The target is the glycosyltransferase family A protein from Ligilactobacillus salivarius, possibly one domain of it: MEGKISVIVLAHGDEKELIRCVDRILNQNYKDYELVVVSTYRNLELEEKANNNDLMTLYVRDVDKLEELRAYALNKADGDRVLFVEPNDFLIDE
The starting binder is a nanobody, numbered, like the target, sequentially along the chain shown: QVQLVESGGGLVQAGDSLRVSCAGSGFNRRYYAGGWFRQAPGKEREFVASIQDDDDIYYADSVRGRFTISRDNAESMMYLQMNSLKPEDTAVYYCAANRVDFQNPGDQSDYPYWGQGTQVTVSS

Predicted structure:
């Protein structure tokens, strides 16, 4: 019962970095997680990913402040543990 | 594949009540936006009501106070309870859904998934 992880991505920057980050997370072999993405902007590719992937939930909110996005995402997360992933971080994971 | 199927339409008299239902399949999540739209003959499809993940509910002004949207996520069902029906409510009613939850989702372009529609006819 314990151990489900909510991976949280806050989208407030470059769309291409966000899409790569989301793809990397969704391509993980480990599948006992949820991906919660909270974005300040609409992006059709991201929305298609959410609609086609049961692990992913996407919320689009007109909120400018990062701390408000964090609080919103935490309120929506269902996991026993949370992991915040920054879109930029996967640029160095090679 | 996500599929939506409406039911519960029919012919009723002005002042009557009717409940239409939307059965979803292909959803295995509790997070989605749902909506009802309607299209009268010769008119554009128009927004009726929507319900969001946080149970934020929106109604078109023409139905506010008479119609109630609700859902049962465990059964993948969405409902529209229509009270005090008027002849101008005659239309094909469509349910729509999106797994993305966003603010102010009253535009039909906001929904990738649609049902086939169910006819509601209100005679005077």
């Amino acid at each position: 019962m314990e151990g489900k992880i909510s991976v949280i991505v806050l989208a407030h920057g470059d769309e291409k970095e966000l899409i790569r980050c989301v793809d990397r997370i969704l391509n993980q072999n480990y599948k006992d997680y949820e991906l919660v993405v909270v974005s300040t902007y609409r992006n059709l590719e991201l929305e298609e990913k959410a609609n086609n992937n049961d692990l992913m939930t996407l919320y689009v909110r007109d909120v400018d402040k990062l701390e408000e996005l964090r609080a919103y995402a935490l309120n929506k997360a269902d996991g026993d543990r949370v992991l915040f992933v920054e879109p930029n971080d996967f640029l160095i994971d090679e | 594949q996500v599929q939506l199927v409406e039911s519960g339409g029919g012919l009723v008299q002005a002042g009557d009540s009717l409940r239409v239902s939307c059965a979803g399949s292909g959803f295995n999540r509790r997070y989605y936006a749902g909506g009802w739209f309607r299209q009268a003959p010769g008119k554009e499809r128009e927004f009726v009501a929507s319900i969001q993940d946080d149970d934020d509910i929106y109604y078109a002004d023409s139905v506010r106070g008479r119609f109630t949207i609700s859902r049962d996520n465990a059964e993948s069902m969405m409902y529209l309870q229509m009270n005090s029906l008027k002849p101008e409510d005659t239309a094909v009613y469509y349910c729509a859904a999106n797994r993305v939850d966003f603010q102010n989702p009253g535009d039909q372009s906001d929904y990738p998934y649609w049902g086939q529609g169910t006819q509601v006819t209100v005679s005077s």
Every structure and every effect described here is computed by a structure prediction model, and none has been confirmed by experiment.

In what direction, if any, would three mutations in the nanobody's CDR3 loop, arginine 99 to lysine, aspartate 101 to valine and glutamine 103 to glutamate, move binding to the target? No clear direction; predicted binding stays about where it was, so the starting nanobody remains the reference. Lys99 keeps the salt bridge that Arg99 makes with the target's Asp54, and still bonds to Asn51. Val101 gives up a salt bridge with the target's Arg61 but keeps its backbone pairing with Leu58 and Val60. Glu103 forms a new salt bridge with that same Arg61, so one acidic residue may be standing in for the other.

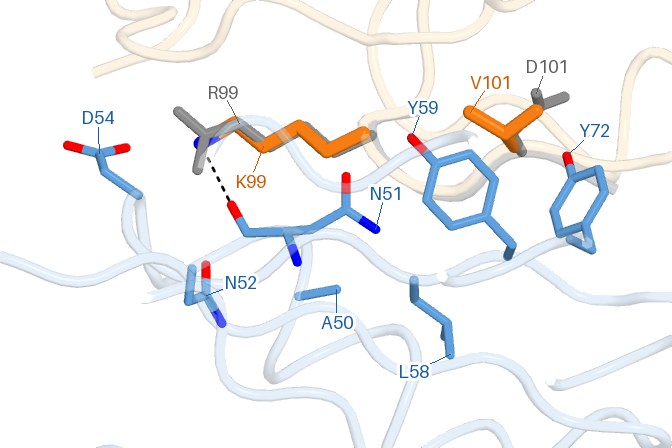
Arginine 99 to lysine and aspartate 101 to valine, with old side chains in gray, new ones in orange and target residues, including Asn51, Asp54, Leu58 and Tyr59, in blue. The close-ups each come from a single predicted structure, whose polar contacts are dashed; the text counts only contacts that most of the models share.

Does pairing arginine 29 to tyrosine, in CDR1, with asparagine 98 to threonine, in CDR3, leave the binding affinity of the nanobody intact? No, predicted affinity increases, and both mutations are carried into the new reference. Arg29 had packed on the target's Asp54 and bonded to the backbone of Met56; Tyr29 has no steady contact. Thr98 keeps the hydrogen bond to Asn51. The larger shift is in unchanged Arg99, whose side chain trades its salt bridge with Asp54 for hydrogen bonds to the backbones of Ala50, Asp54 and Met56. Perhaps removing a second arginine nearby lets Arg99 settle there.

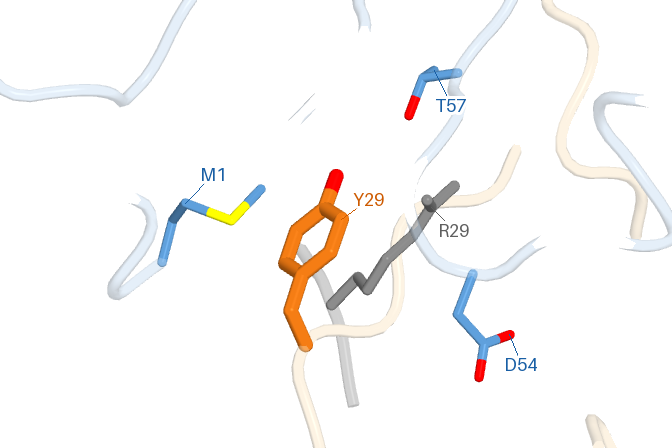
Arginine 29 to tyrosine, with the old binder laid onto the new pose, near target residues Met1, Asp54 and Thr57.

Does the variant with aspartate 56 to phenylalanine in CDR2 and aspartate 110 to glutamate in CDR3 weaken or strengthen the association with the target? It is predicted to weaken it, so the reference stands. Asp56 has no steady contact to lose, while Asp110 holds a salt bridge with the target's Arg42. Glutamate keeps the charge but is longer, which may not suit this spot. The new complex is not modelled reliably enough to show where either side chain goes, and the two mutations cannot be separated.

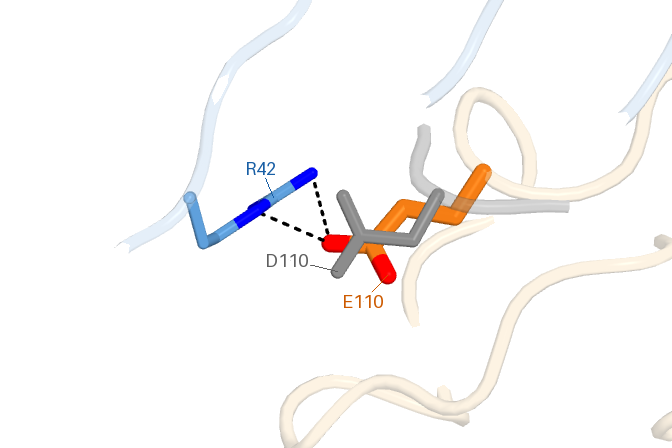
Aspartate 110 to glutamate, beside the target's Arg42.

In what direction, if any, would aspartate 56 to phenylalanine, arginine 99 to isoleucine and phenylalanine 102 to tyrosine move binding together? Sharply downward, according to the model, and none is kept. In the reference, Arg99 is the busiest residue at the interface: its side chain bonds to Thr57 and to the backbones of Ala50, Asp54 and Met56, and its own backbone pairs with Leu58. Isoleucine has neither the charge nor the hydrogen-bonding groups to replace that side chain, a likely reason for the fall, although Phe102, which packs on the target's Arg42, Glu47 and Val60, changes too.

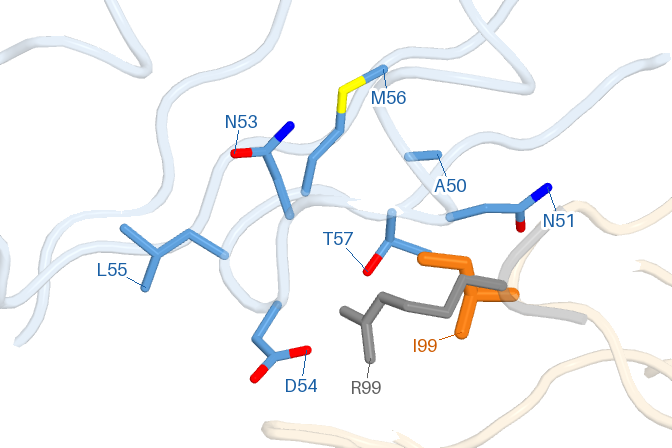
Arginine 99 to isoleucine, among target residues Ala50, Asn51, Asp54, Met56 and Thr57.

Does changing tyrosine 31 to tryptophan in CDR1 and glutamine 103 to isoleucine in CDR3 leave the affinity intact? No, predicted affinity drops, and the reference is unchanged. Tyr31 makes only light contact with the target's Thr57 and Asp78. Gln103 does more: its backbone pairs with Val60, and its side chain packs on Arg61 and bonds to the backbone of Asp62. Isoleucine's side chain cannot make that last bond, which probably hurts, though the new arrangement is too uncertain to confirm it.

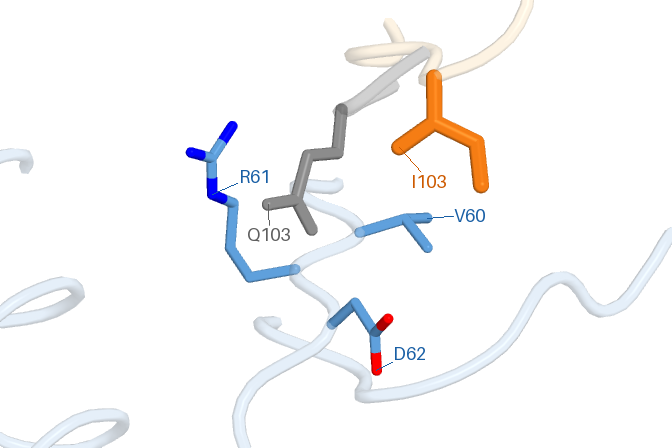
Glutamine 103 to isoleucine, beside the target's Val60, Arg61 and Asp62.

Does the variant with valine 100 to threonine and tyrosine 113 to methionine, both in CDR3, weaken or strengthen the association? The prediction is that it weakens it, and neither mutation is adopted. Val100 packs on the target's Glu47 and Leu58, and Tyr113 uses its side chain to bond to the backbone of Asn51. Threonine brings a polar group to a greasy contact, while methionine lacks tyrosine's hydroxyl; either could explain the loss. The model gives no dependable view of the replacements.

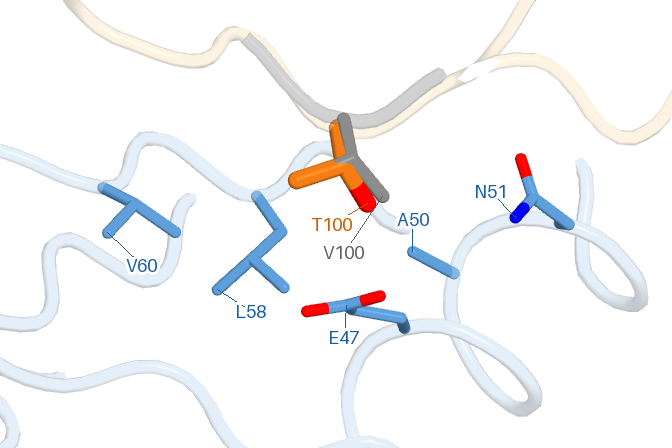
Valine 100 to threonine, near target residues Glu47, Ala50, Asn51, Leu58 and Val60.

In what direction, if any, would glutamine 103 to arginine and proline 112 to leucine move binding? Far downward, by prediction, so the reference holds. Residue 103 lies against the target's Arg61, and a second positive charge there would be expected to repel it. Pro112 packs on Asn51, and what leucine does in its place cannot be read from the uncertain model. The charge clash is the simpler inference, but this round does not isolate it.

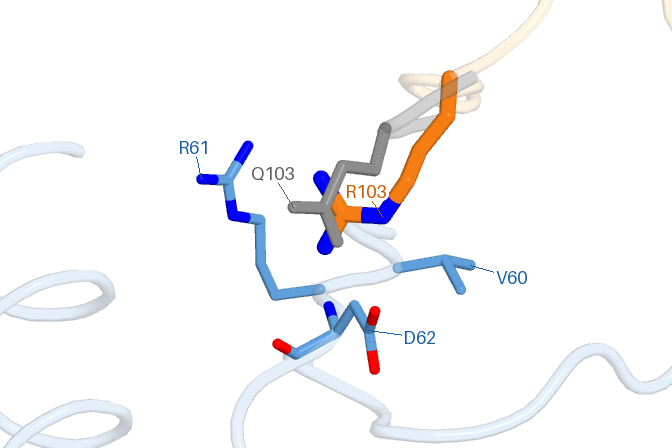
Glutamine 103 to arginine, facing the target's Val60, Arg61 and Asp62.

Does combining aspartate 53 to glutamate in CDR2 with glutamine 103 to arginine and proline 112 to glycine in CDR3 leave the affinity intact? No, predicted affinity drops steeply, and nothing is carried forward. Asp53 forms a salt bridge with the target's Lys76, and glutamate would preserve the charge. Arg103 again places positive charge beside Arg61, while glycine has no side chain to cover Asn51 as Pro112 does. The repeated arginine is a reasonable suspect, but no more than that.

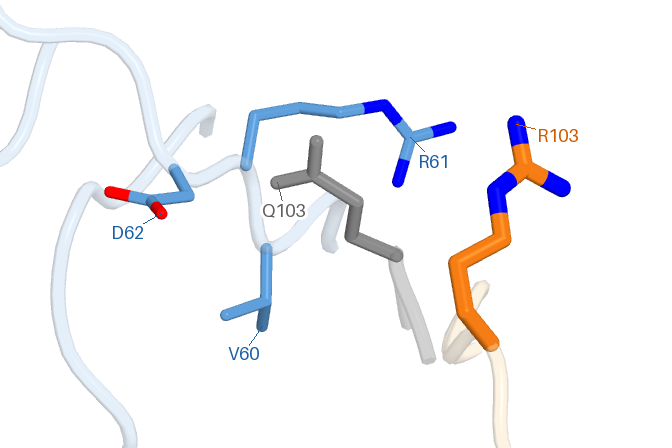
Glutamine 103 to arginine in the variant that also changes residues 53 and 112, near the target's Val60, Arg61 and Asp62.

Does the variant with tyrosine 31 to glutamate and aspartate 101 to glutamate weaken or strengthen the association? It weakens it in the prediction, and the reference stays. Tyr31 sits near the target's Asp78, so a negative charge there is likely to be unwelcome. Asp101 pairs through its backbone with Leu58 and Val60 and forms a salt bridge with Arg61; glutamate could in principle keep the charge, but the modelled complex is too unsure to show whether it does.

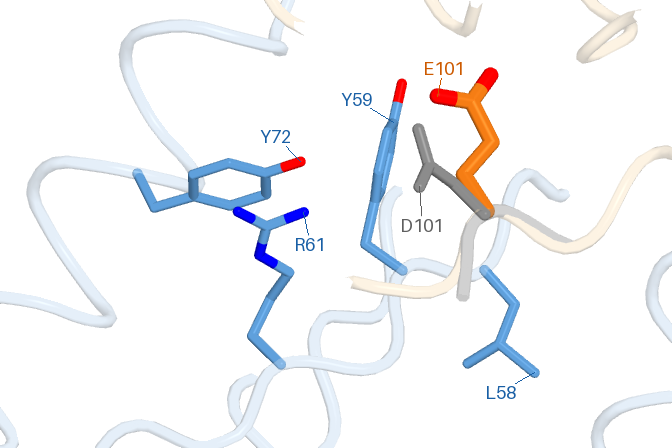
Aspartate 101 to glutamate, near target residues Leu58, Tyr59, Arg61 and Tyr72.

In what direction, if any, would aspartate 53 to glutamate and phenylalanine 102 to tyrosine move binding? Downward, the model suggests, and both are dropped. Asp53 has its salt bridge with the target's Lys76; Phe102 lies across Arg42, Glu47 and Val60. Each mutation is conservative, one adding length and the other a hydroxyl. That polar group may sit poorly against Val60, but the contacts do not settle which change matters.

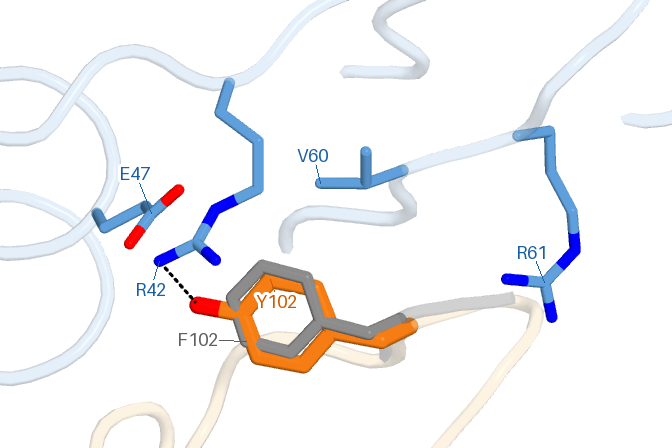
Phenylalanine 102 to tyrosine, against target residues Arg42, Glu47, Val60 and Arg61.

Does changing glutamine 52 to asparagine in CDR2, along with aspartate 101 to valine and proline 112 to phenylalanine in CDR3, leave the affinity intact? No, predicted affinity increases, and all three mutations join the reference. Residue 52 has no steady contact before or after. Val101 loses the salt bridge with the target's Arg61 but keeps its backbone pairing with Leu58 and Val60 and its packing on Tyr59. Phe112 packs on Glu48 as well as Asn51, where proline reached only Asn51. The larger aromatic surface may help, though the gain belongs to the trio.

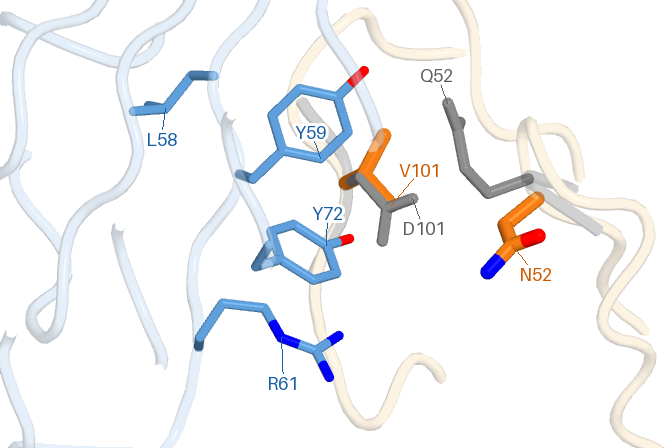
Aspartate 101 to valine and glutamine 52 to asparagine, with target residues Leu58, Tyr59, Arg61 and Tyr72.

Does the variant with phenylalanine 102 to tyrosine, phenylalanine 112 to tyrosine and tyrosine 113 to aspartate weaken or strengthen the association? It is expected to weaken it greatly, so the reference keeps both phenylalanines and Tyr113. Tyr113 packs on the target's Asn51 and bonds to its backbone. Aspartate, small and without a ring, cannot offer the same packing, a plausible contributor. The other two mutations only add hydroxyls, and their share remains unknown.

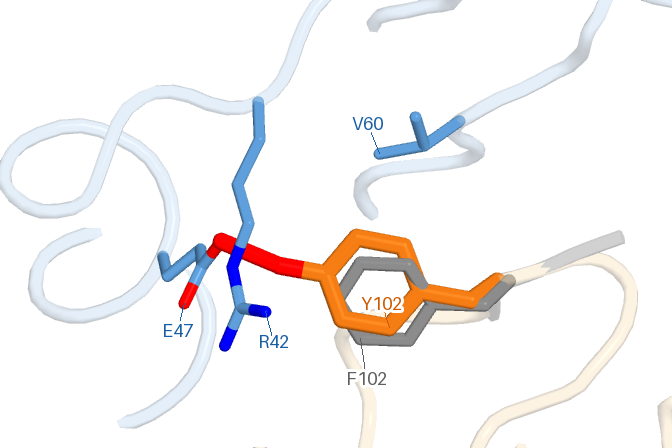
Phenylalanine 102 to tyrosine, near the target's Arg42, Glu47 and Val60.

In what direction, if any, would valine 100 to isoleucine and serine 109 to glutamine move binding? Strongly downward in the prediction, and neither is retained. Val100 packs on the target's Glu47 and Leu58; Ser109 bonds through its backbone to Arg42. Both replacements are bulkier, so crowding is possible, but without a trustworthy model of the new complex it remains a guess.

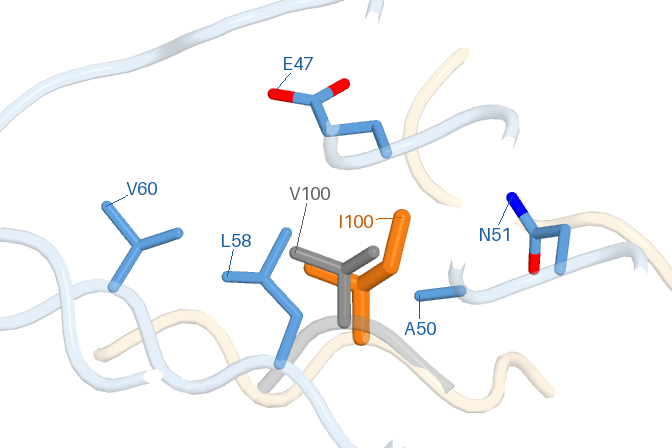
Valine 100 to isoleucine, among target residues Glu47, Ala50, Asn51, Leu58 and Val60.

Does joining arginine 30 to valine in CDR1 with valine 100 to isoleucine and phenylalanine 102 to leucine in CDR3 leave the affinity intact? No, predicted affinity drops heavily, and the reference is kept. Here the new contacts can be read. Ile100 still packs on the target's Glu47 and Leu58 and adds Asn51, and Leu102 still covers Arg42 and Val60. Val30, however, loses Arg30's salt bridge with Asp78, and Thr98 no longer bonds to Asn51. The missing charge pair is a likely part of the cost, since the greasy contacts largely survive.

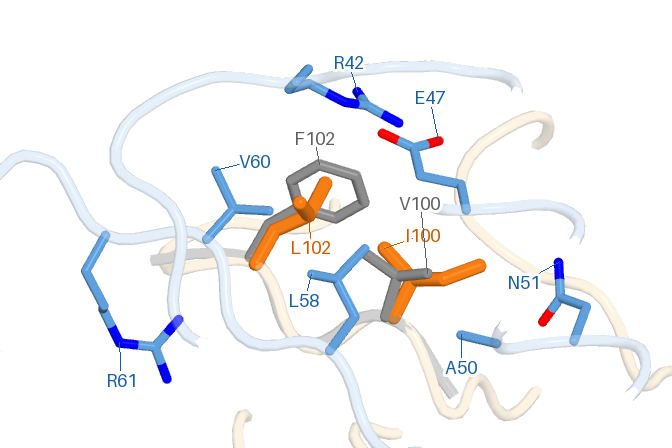
Valine 100 to isoleucine and phenylalanine 102 to leucine, near target residues Arg42, Glu47, Asn51, Leu58 and Val60.

Does the variant with aspartate 53, phenylalanine 102 and phenylalanine 112 all changed to glycine weaken or strengthen the association? By prediction it weakens it severely, and the reference does not move. Asp53 bonds to the target's Tyr59 and bridges to Lys76; Phe102 packs on Arg42 and Val60; Phe112 packs on Glu48 and Asn51. Glycine has no side chain to do any of this, which probably accounts for the loss, though not for how it divides among the three.

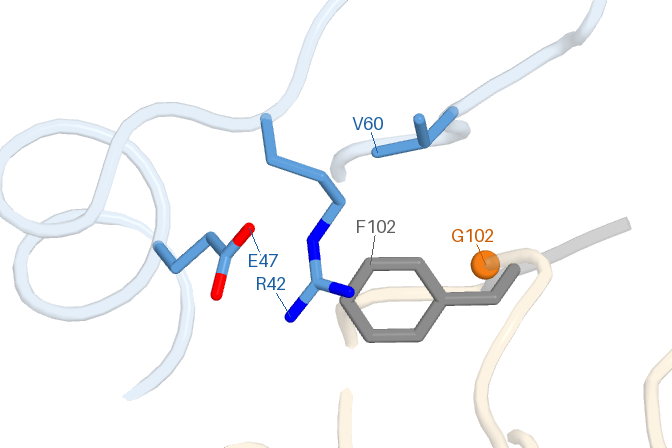
Phenylalanine 102 to glycine, beside the target's Arg42, Glu47 and Val60.

In what direction, if any, would glutamine 103 to glutamate and aspartate 110 to glutamine move binding? Upward, the model predicts, and both mutations enter the reference. Glu103 keeps its backbone pairing with the target's Val60 and its side-chain bond to the backbone of Asp62, and gains a salt bridge with Arg61. Gln110 gives up the salt bridge with Arg42 and leaves only a light touch. The new charge pair at 103 plausibly outweighs the one lost at 110.

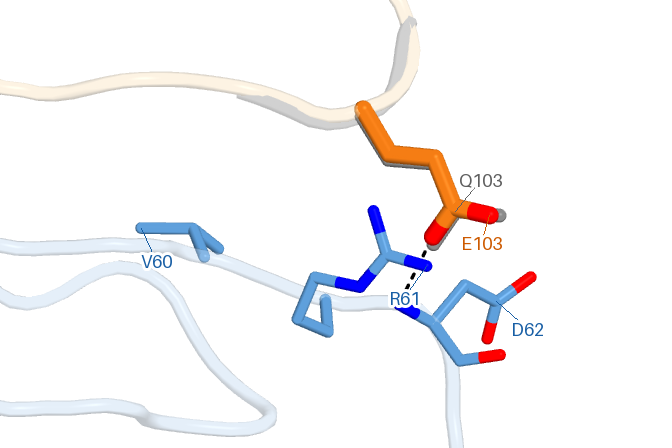
Glutamine 103 to glutamate, with the target's Val60, Arg61 and Asp62.

Which design do the predictions favor overall? It is this last reference, predicted to bind far better than the starting nanobody, in a complex modelled with moderate confidence: QVQLVESGGGLVQAGDSLRVSCAGSGFNYRYYAGGWFRQAPGKEREFVASINDDDDIYYADSVRGRFTISRDNAESMMYLQMNSLKPEDTAVYYCAATRVVFENPGDQSQYFYWGQGTQVTVSS

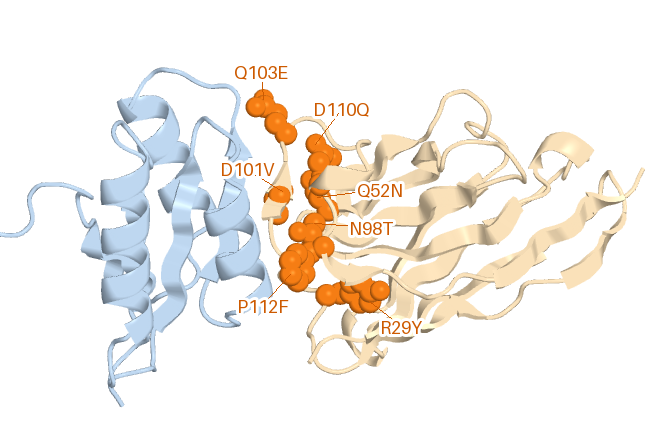
The whole final complex, with the target in pale blue, the binder in pale orange and the side chains that differ from the start as orange spheres.

What, then, does this target want from a binder? The predictions favor a CDR3 that does most of the work. Position 99 wants a long, positively charged side chain: arginine reaches several target backbones, lysine appears in a round that holds level, and isoleucine in one that falls sharply. Position 103 suits glutamate, facing the target's Arg61; arginine there is best avoided, and isoleucine also fares poorly. With Glu103 in place, valine serves at 101, where backbone pairing persists without the acid.

Valine at 100, phenylalanine at 102 and tyrosine at 113 look worth keeping, since every round that replaces one of them loses, though always alongside other mutations. Phenylalanine at 112 arrives in a favorable round, while leucine, glycine and tyrosine there appear only in poor ones. Around the edge, the predictions favor Arg30 facing Asp78 and Asp53 facing Lys76. The acid at 110 seems dispensable, given the gain with glutamine. Because mutations were always made together, these are preferences to test one at a time, not settled rules.